Antibody variants against the terminase small subunit

The target is the terminase small subunit, a protein involved in viral DNA packaging. The site is a patch of helices and a connecting loop, where nonpolar side chains lie among charged ones. The binder is an antibody Fv, and residues are numbered sequentially along each chain.

Target sequence: MPMLDGLEDAGRIVGRQEQATQKLIKGFMEGREPNAIAAFICESMISLAQNIDAQNAKGREISRNMTSLLGYVQQLQSIYEDSPDDGDDELAELVKDSKA

Starting binder: VH: QVQLQESGPGLVKPSETLSLTCTVSGFSVEFFDWHWVRQAPGKGLEWLGVIDLKRKTNYNTPFTSRLTISVDTSKNQFSLKLSSVTAADTAVYYCAREMKHFFGHWGQGTLVTVSS VL: EIVLTQSPDFQSVTPKEKVTITCRASQSVGKRLHWYQQKPDQSPKLLIKHASTLQSGIPSRFSGSGSGTDFTLTINSLEAEDAATYYCQQNNGLPVTFGQGTKLEIK

Predicted complex (target, then binder):
Amino acid sequence: MPMLDGLEDAGRIVGRQEQATQKLIKGFMEGREPNAIAAFICESMISLAQNIDAQNAKGREISRNMTSLLGYVQQLQSIYEDSPDDGDDELAELVKDSKA
Amino acid sequence: QVQLQESGPGLVKPSETLSLTCTVSGFSVEFFDWHWVRQAPGKGLEWLGVIDLKRKTNYNTPFTSRLTISVDTSKNQFSLKLSSVTAADTAVYYCAREMKHFFGHWGQGTLVTVSS
Amino acid sequence: EIVLTQSPDFQSVTPKEKVTITCRASQSVGKRLHWYQQKPDQSPKLLIKHASTLQSGIPSRFSGSGSGTDFTLTINSLEAEDAATYYCQQNNGLPVTFGQGTKLEIK
């Protein structure tokens, strides 16, 4: 294999849903101040993502855990509803253009 | 909320390895990019390096051969090792959390003196 | 490497005056230019993020402007507590770089 990025992690391979969830948490939280409820929600999201990856590997249905994961995402957004992160955000500029 | 605190020896002998730890509280260290910055007495701020979400590191050019930054998720810490130190490495060392390209949280800083 | 050059290096200032500090980047950093205040024996404190966004808890007498290569930090009515060293910082490209600092003293 000419590239082994991500496969060199010690002791554990991070599944696809867990990786996506880590990126979501980083992107959402890196401009924000965590609190205890947000920290709990983020840890719960990782646990659910790991379970989803394990269920997928066994060929099992994941819709209930996915629904729970999306629910936690919505709760995280609700906690920060009055604290928008709109600093250096090129996506916000693209959204403005698309609405016109 | 998120708090950072540097710890480690305040005195290091020349040619030895400077080793510092930043203890993070209030959120998991695994989700952010963590930086080390130093400041020699009476001088400006000097960026040393960063470790990202995937544990990829980027070091400032003068330090690429001497600097190691690592993360210990079980202790919620990240660390700095600077080998082969000289008097020029005497500085206050800061750890910092990156927030959308700026440093929103800083440790209190720890002075490390390199002397015989 | 993106070099940040601040001006002036040092300024002695009368309270209530307007103070302007500039930061010039050797190549465009867009709006990824940030300002910090550092008092003796303290960690740097974020004042302005993304060129012009005031950090929560920072007095409104501080403001920032600019984009690309030319940036300005303004203190509209200097207070005695504003005596400090000010740094600009870019993180548009690695390595992260800081300006050399601007020291403000009270006359």
């Amino acid at each position: 294999m000419p590239m082994l990025d991500g496969l060199e992690d010690a002791g554990r391979i991070v599944g696809r849903q867990e990786q996506a969830t880590q990126k979501l948490i980083k992107g959402f939280m890196e401009g924000r101040e965590p609190n205890a409820i947000a920290a709990f929600i983020c840890e719960s999201m990782i646990s659910l993502a790991q379970n989803i990856d394990a269920q997928n590997a066994k060929g099992r249905e994941i819709s209930r855990n996915m629904t729970s994961l999306l629910g936690y995402v919505q709760q995280l957004q609700s906690i920060y509803e009055d604290s928008p992160d709109d600093g250096d955000d090129e996506l916000a500029e693209l959204v403005k253009d698309s609405k016109a | 909320q998120v708090q950072l605190q540097e710890s480690g020896p305040g005195l290091v002998k020349p040619s030895e390895t400077l080793s510092l730890t930043c203890t993070v509280s209030g959120f998991s260290v695994e989700f952010f990019d963590w930086h080390w910055v130093r400041q020699a007495p009476g001088k400006g701020l000097e960026w040393l390096g960063v470790i990202d979400l995937k544990r990829k590191t980027n070091y400032n050019t003068p330090f690429t051969s001497r600097l190691t930054i690592s993360v210990d998720t079980s202790k919620n810490q990240f660390s700095l090792k600077l080998s082969s130190v000289t008097a020029a490495d005497t500085a206050v060392y800061y750890c910092a959390r990156e927030m959308k390209h700026f440093f929103g949280h800083w440790g209190q800083g720890t002075l490390v003196t390199v002397s015989s | 490497e993106i070099v940040l050059t601040q001006s002036p290096d040092f300024q002695s200032v009368t309270p209530k005056e307007k103070v302007t500090i500039t930061c010039r980047a050797s190549q465009s950093v867009g709006k990824r230019l940030h300002w910090y205040q550092q008092k003796p024996d303290q960690s740097p404190k974020l004042l302005i993020k993304h060129a012009s966004t005031l950090q929560s808890g920072i007095p409104s007498r501080f403001s920032g402007s600019g984009s690309g290569t030319d940036f300005t930090l303004t203190i509209n009515s200097l207070e005695a507590e504003d005596a400090a060293t000010y740094y600009c910082q870019q993180n548009n490209g690695l390595p992260v770089t800081f300006g050399q600092g601007t020291k403000l003293e009270i006359k």

Every structure and binding outcome here comes from prediction, and none from measurement. Each variant is built on and compared with the template, meaning the best design so far. Binder residues carry the label VH or VL, and unlabelled residues belong to the target.

Variant 1. Q: If we swap in VH F31→D, in CDR-H1, does the binder hold onto the target any differently? A: Yes, its predicted hold is far weaker. The phenylalanine rests against Q22, I25 and I46, whereas the variant cannot be placed reliably on the target. A short, charged aspartate probably makes a poor partner for the isoleucines, since it must shed water without meeting an opposite charge. The template stays.

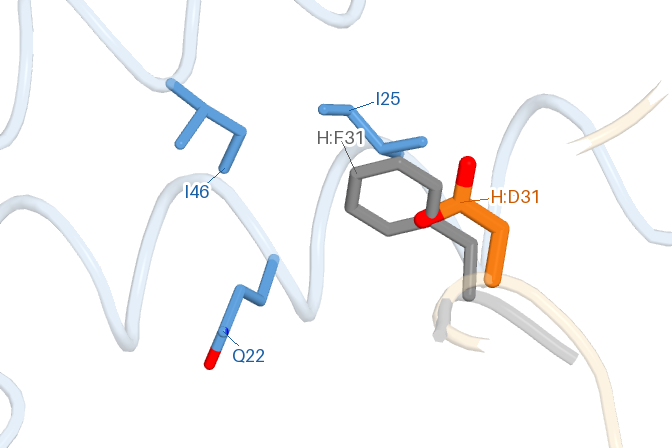
VH F31→D is overlaid on the template's pose, with the old side chain in gray, the new one in orange, and target Q22, I25 and I46 in blue. In every panel, a dashed line is a polar contact in that particular model; a bond that most other predictions lack is treated as absent in the text.

Variant 2. Q: Does VH H101→R, in CDR-H3, favour binding or disfavour it? A: Neither, the prediction suggests. The histidine has no consistent partner, while arginine forms a salt bridge with E90. A new charge pair need not pay off, perhaps because water already serves both groups well. The mutation is not kept.

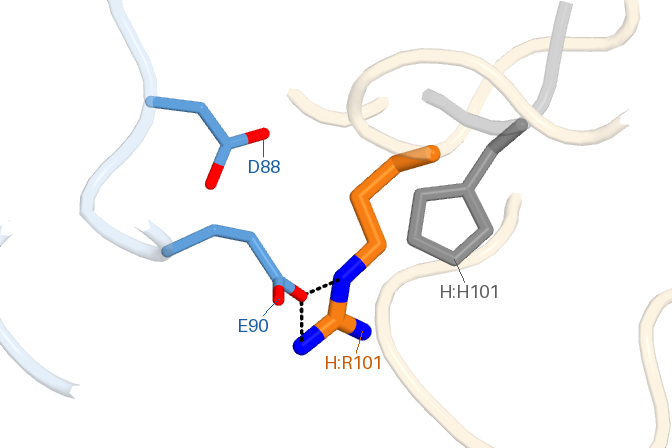
VH H101→R is shown with target D88 and E90.

Variant 3. Q: Can you tell whether VH G26→L with VH F27→Y, both in CDR-H1, damages the interface? A: Yes, predicted binding suffers badly. In the template, the glycine just grazes P34 and A39, and the phenylalanine nestles among I25, M29, P34, A39 and C42. The variant has no dependable bound arrangement. Leucine may crowd the loop, or tyrosine's hydroxyl may sit poorly in nonpolar surroundings, but we cannot separate these effects. Both mutations are dropped.

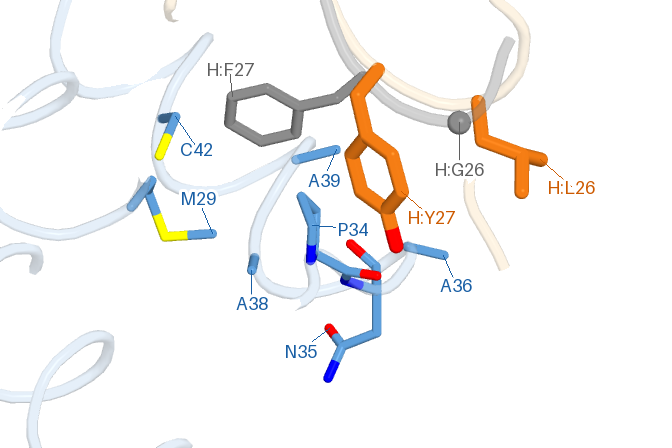
VH G26→L and VH F27→Y are overlaid on the template's pose near target M29, P34, A39 and C42.

Variant 4. Q: With VH F31→Q in CDR-H1 and VH M99→Y in CDR-H3, does the binder hold on any differently? A: Yes, it is predicted to lose much of its hold. The phenylalanine lies against Q22, I25 and I46, and the methionine against E30 and G31; where their replacements sit is uncertain. A polar residue at VH 31 is again a plausible cause, although the bulky tyrosine could contribute. The template is unchanged.

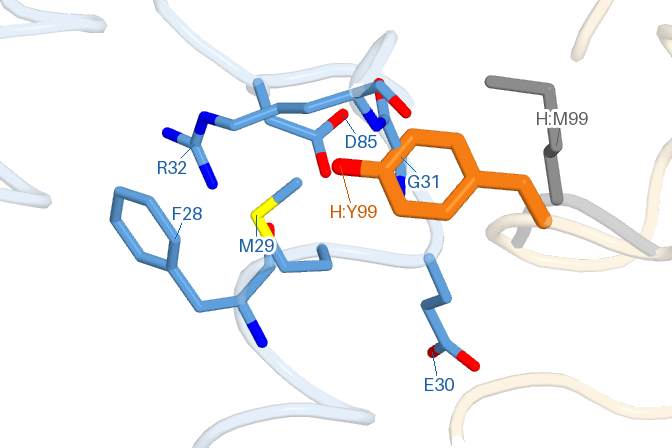
VH M99→Y is overlaid on the template's pose near target E30, G31, R32 and D85.

Variant 5. Q: Does VH F27→M favour binding or disfavour it? A: It strongly disfavours predicted binding. The ring that meets I25, M29, P34, A39 and C42 is gone, and no trustworthy placement emerges. Methionine is also nonpolar, so this patch seems to need the shape of phenylalanine as well as its greasiness. We keep VH F27.

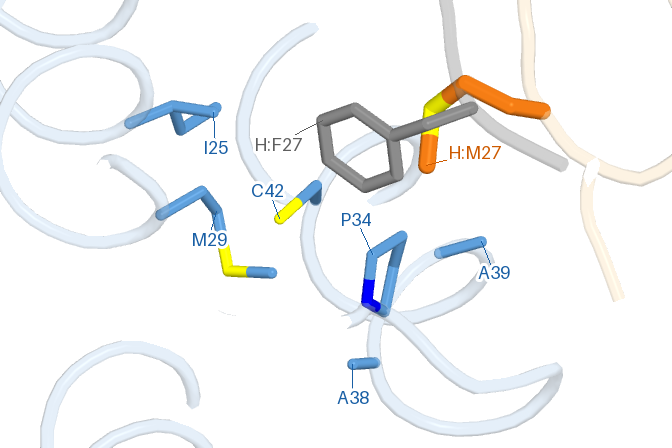
VH F27→M is shown with target I25, M29, P34, A39 and C42.

Variant 6. Q: Would you say that VH F32→L, in CDR-H1, damages the interface? A: No, binding is expected to benefit. Phenylalanine touches M29 and E30, and leucine only E30, but the neighbours adjust. VH F31 now reaches E43, and VH R97 gains a hydrogen bond to the E30 backbone and a salt bridge with E33, while VH F27 leaves I25. The smaller side chain may let the surrounding loops settle more comfortably. This variant becomes the template.

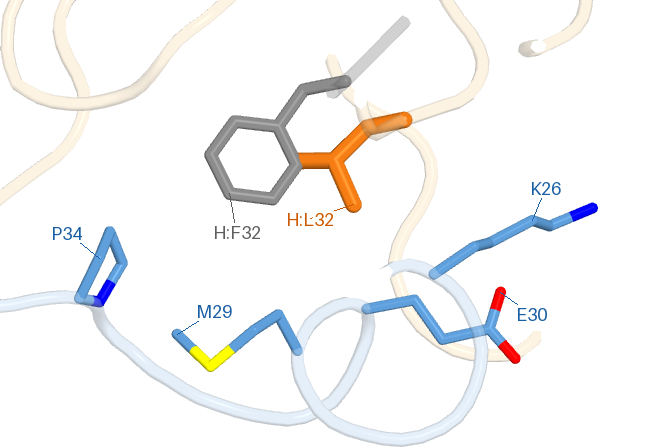
VH F32→L is shown with target K26, M29, E30 and P34.

Variant 7. Q: If we bring in VH E30→K and VH L32→M, both in CDR-H1, does the hold change? A: Yes, the binder is predicted to hold on better. The glutamate only brushes I46, whereas lysine forms a salt bridge with E43. Methionine extends leucine's contact with E30 to K26 and M29. Elsewhere, VH M99 meets R32 and VH K100 meets D88, although VH R97 gives up its new bonds and VL R32 loses a salt bridge with E90. Better charge matching and flexible packing could both help, and neither can be credited alone. Both mutations enter the template.

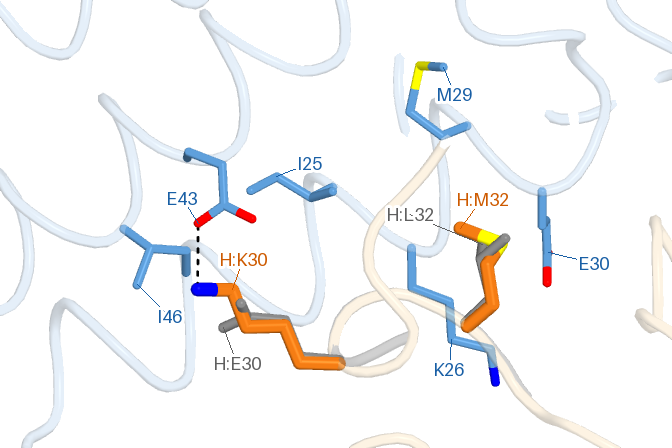
VH E30→K and VH L32→M are shown with target K26, M29, E30, E43 and I46.

Variant 8. Q: Is binding favoured or disfavoured by VH D33→M, in CDR-H1? A: It is heavily disfavoured in the prediction. Aspartate forms a salt bridge with K26, while methionine merely lies against that lysine. VH M32 also loses touch with K26, and VH K100 with D88. Nonpolar contact apparently cannot replace this charge pair, so VH D33 stays.

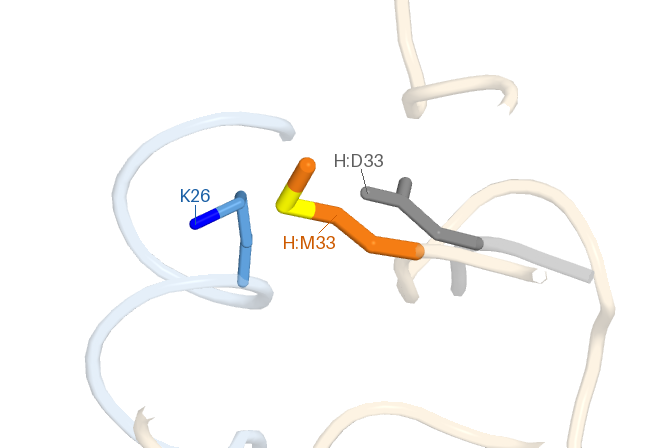
VH D33→M is shown with target K26.

Variant 9. Q: Can you tell whether VH G26→K with VH F27→N harms the interface? A: Yes, modelled binding suffers greatly. The template's glycine skims P34 and A39, and its phenylalanine sits against M29, P34, A39 and C42. The variant's position is too uncertain to assign contacts. Since even methionine fares badly at VH 27, a small polar asparagine could be enough to explain this, leaving the lysine's effect unknown. Neither is kept.

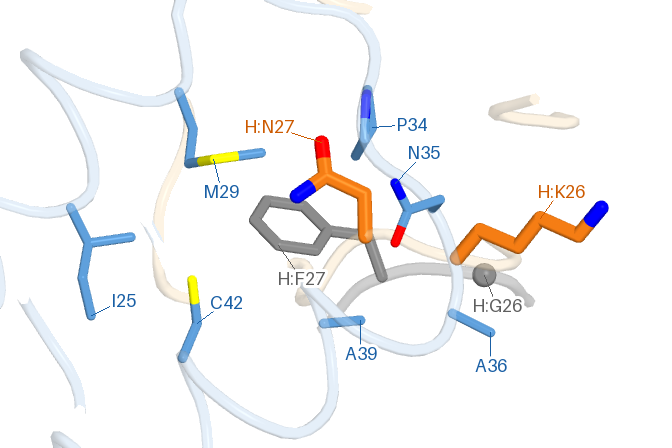
VH G26→K and VH F27→N are shown with target M29, P34, A39 and C42.

Variant 10. Q: If we swap in VH K100→F, in CDR-H3, does the binder grip any differently? A: Yes, its predicted grip weakens. Lysine lies along E30 and G31 and forms salt bridges with D85 and D88. Phenylalanine still touches E30 and G31, and its backbone hydrogen bonds to E30, but the bridges vanish. The binder also shifts, bringing VH E98 near the like-charged E30 and parting VH M99 from R32. These acidic surroundings probably prefer a positive side chain, and the template keeps its lysine.

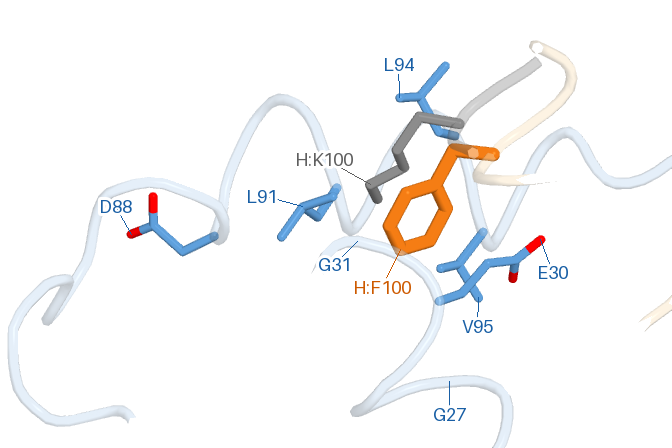
VH K100→F is shown with target E30, G31, D88 and L91.

Variant 11. Q: Does VH H105→N, in CDR-H3, work for binding or against it? A: Neither, it seems, as predicted binding is about the same. Both side chains hydrogen bond to E33. The binder moves, with VH R97 gaining a salt bridge to E33 and VH K100 no longer resting on D88. Asparagine appears to do the histidine's job without improving on it, so the template stands.

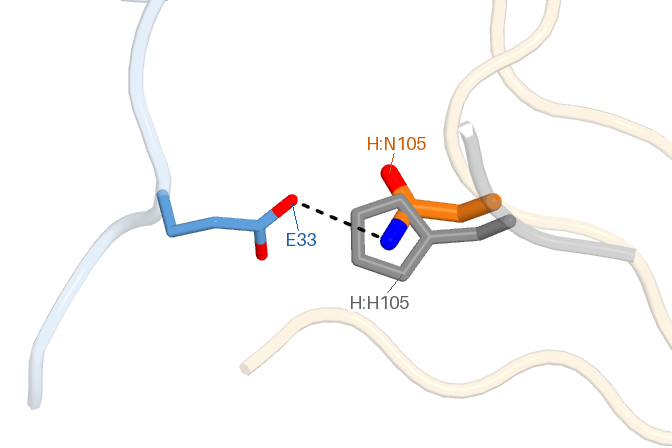
VH H105→N is shown with target E33.

Variant 12. Q: Would you expect VH F102→D, in CDR-H3, to damage the interface? A: Yes, computed binding suffers. Phenylalanine makes only glancing contact with D86, aspartate finds no lasting partner, and VH M99 loses R32. These contacts do not explain much. Repulsion from D86 or a change in loop shape is possible. The mutation is set aside.

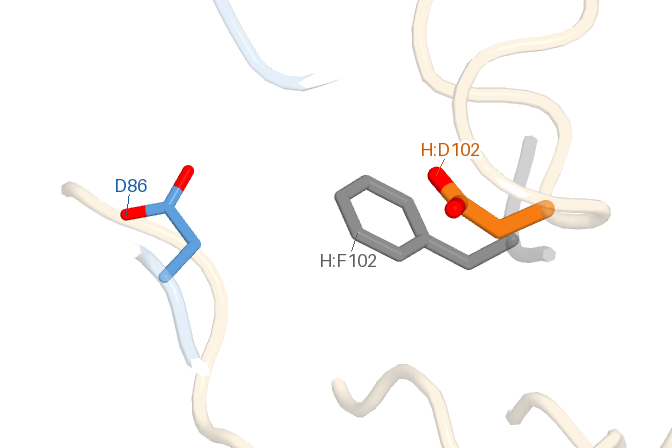
VH F102→D is shown with target D86.

Variant 13. Q: With VH L53→Y, in CDR-H2, does the binder hold the target any differently? A: Yes, its predicted hold improves. In this template leucine touches only K26, while tyrosine spreads across Q22, K23 and K26, though VH K100 stops leaning on D88. A broad ring with a polar tip plausibly suits these long side chains, which have carbon stems and polar ends. The mutation joins the template.

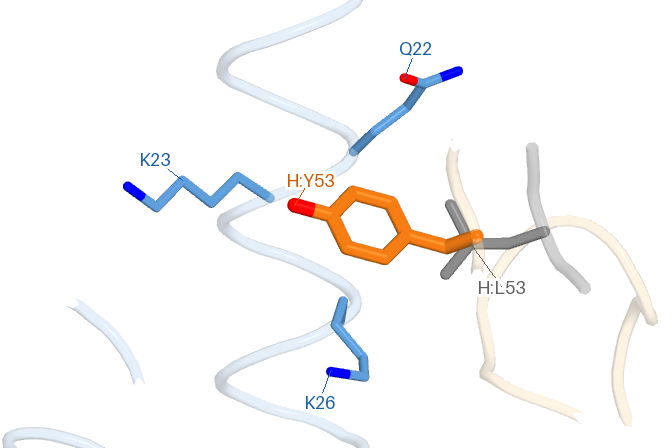
VH L53→Y is shown with target Q22, K23 and K26.

Variant 14. Q: Does VH K30→L together with VH Y53→R favour binding or disfavour it? A: It disfavours predicted binding by a wide margin. The pair removes the lysine that bridges to E43 and the ring that covers Q22, K23 and K26, and no reliable complex results. Leucine cannot pair with a charge, and the target's lysines may repel arginine, so either could be responsible. Neither is carried forward.

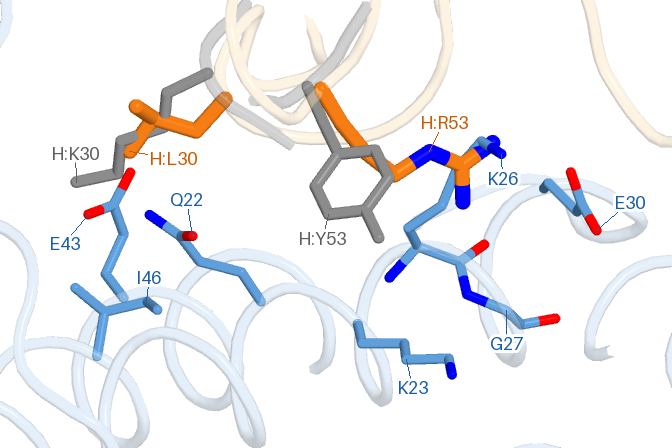
VH K30→L and VH Y53→R are overlaid on the template's pose near target Q22, K23, K26 and E43.

Variant 15. Q: Can you say whether VH F31→L with VH K100→H damages the interface? A: Yes, binding is predicted to suffer severely. Leucine keeps phenylalanine's contacts with I25 and I46 but misses C42 and E43. Histidine, like the template's lysine, touches E30, G31 and E90, and it adds hydrogen bonds to E30, D85 and the G31 backbone. Those bonds apparently cannot offset the reduced packing, the weaker positive charge, or both. The template stays.

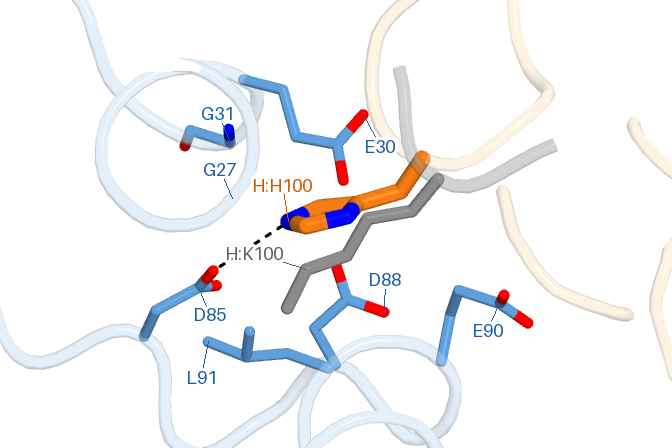
VH K100→H is shown with target E30, G31, D85 and E90.

The best design overall is variant 13, which carries VH E30→K, VH F32→M and VH L53→Y relative to the start. Its predicted binding is far better than the starting binder's, and its interface is modelled with confidence.

Final binder: VH: QVQLQESGPGLVKPSETLSLTCTVSGFSVKFMDWHWVRQAPGKGLEWLGVIDYKRKTNYNTPFTSRLTISVDTSKNQFSLKLSSVTAADTAVYYCAREMKHFFGHWGQGTLVTVSS VL: EIVLTQSPDFQSVTPKEKVTITCRASQSVGKRLHWYQQKPDQSPKLLIKHASTLQSGIPSRFSGSGSGTDFTLTINSLEAEDAATYYCQQNNGLPVTFGQGTKLEIK

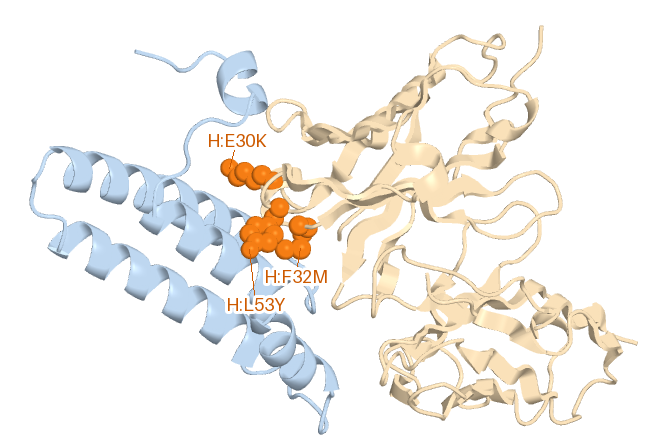
The whole final complex is shown with the target in pale blue, the binder in pale orange, and side chains that differ from the start as orange spheres.

What, then, does this target want from a binder? The predictions favour a nonpolar core supplied by CDR-H1, with VH F27 against M29, P34, A39 and C42, and VH F31 against I25, C42 and I46. Every variant that replaces either ring fares far worse, though several also carry another mutation.

Around that core, they favour matched charges: an acid at VH 33 for K26, and a lysine at VH 100 among the target's acids. Lysine at VH 30, facing E43, and flexible methionine at VH 32 are favoured as a pair. Tyrosine at VH 53 suits the Q22, K23 and K26 surface, while either histidine or asparagine at VH 105 can hydrogen bond to E33.

The predictions argue against giving up the core rings, trading VH D33 or VH K100 for nonpolar residues, and putting aspartate at VH 102. They also caution against judging a mutation by its new bonds alone, since an added salt bridge or hydrogen bond can leave predicted binding no better.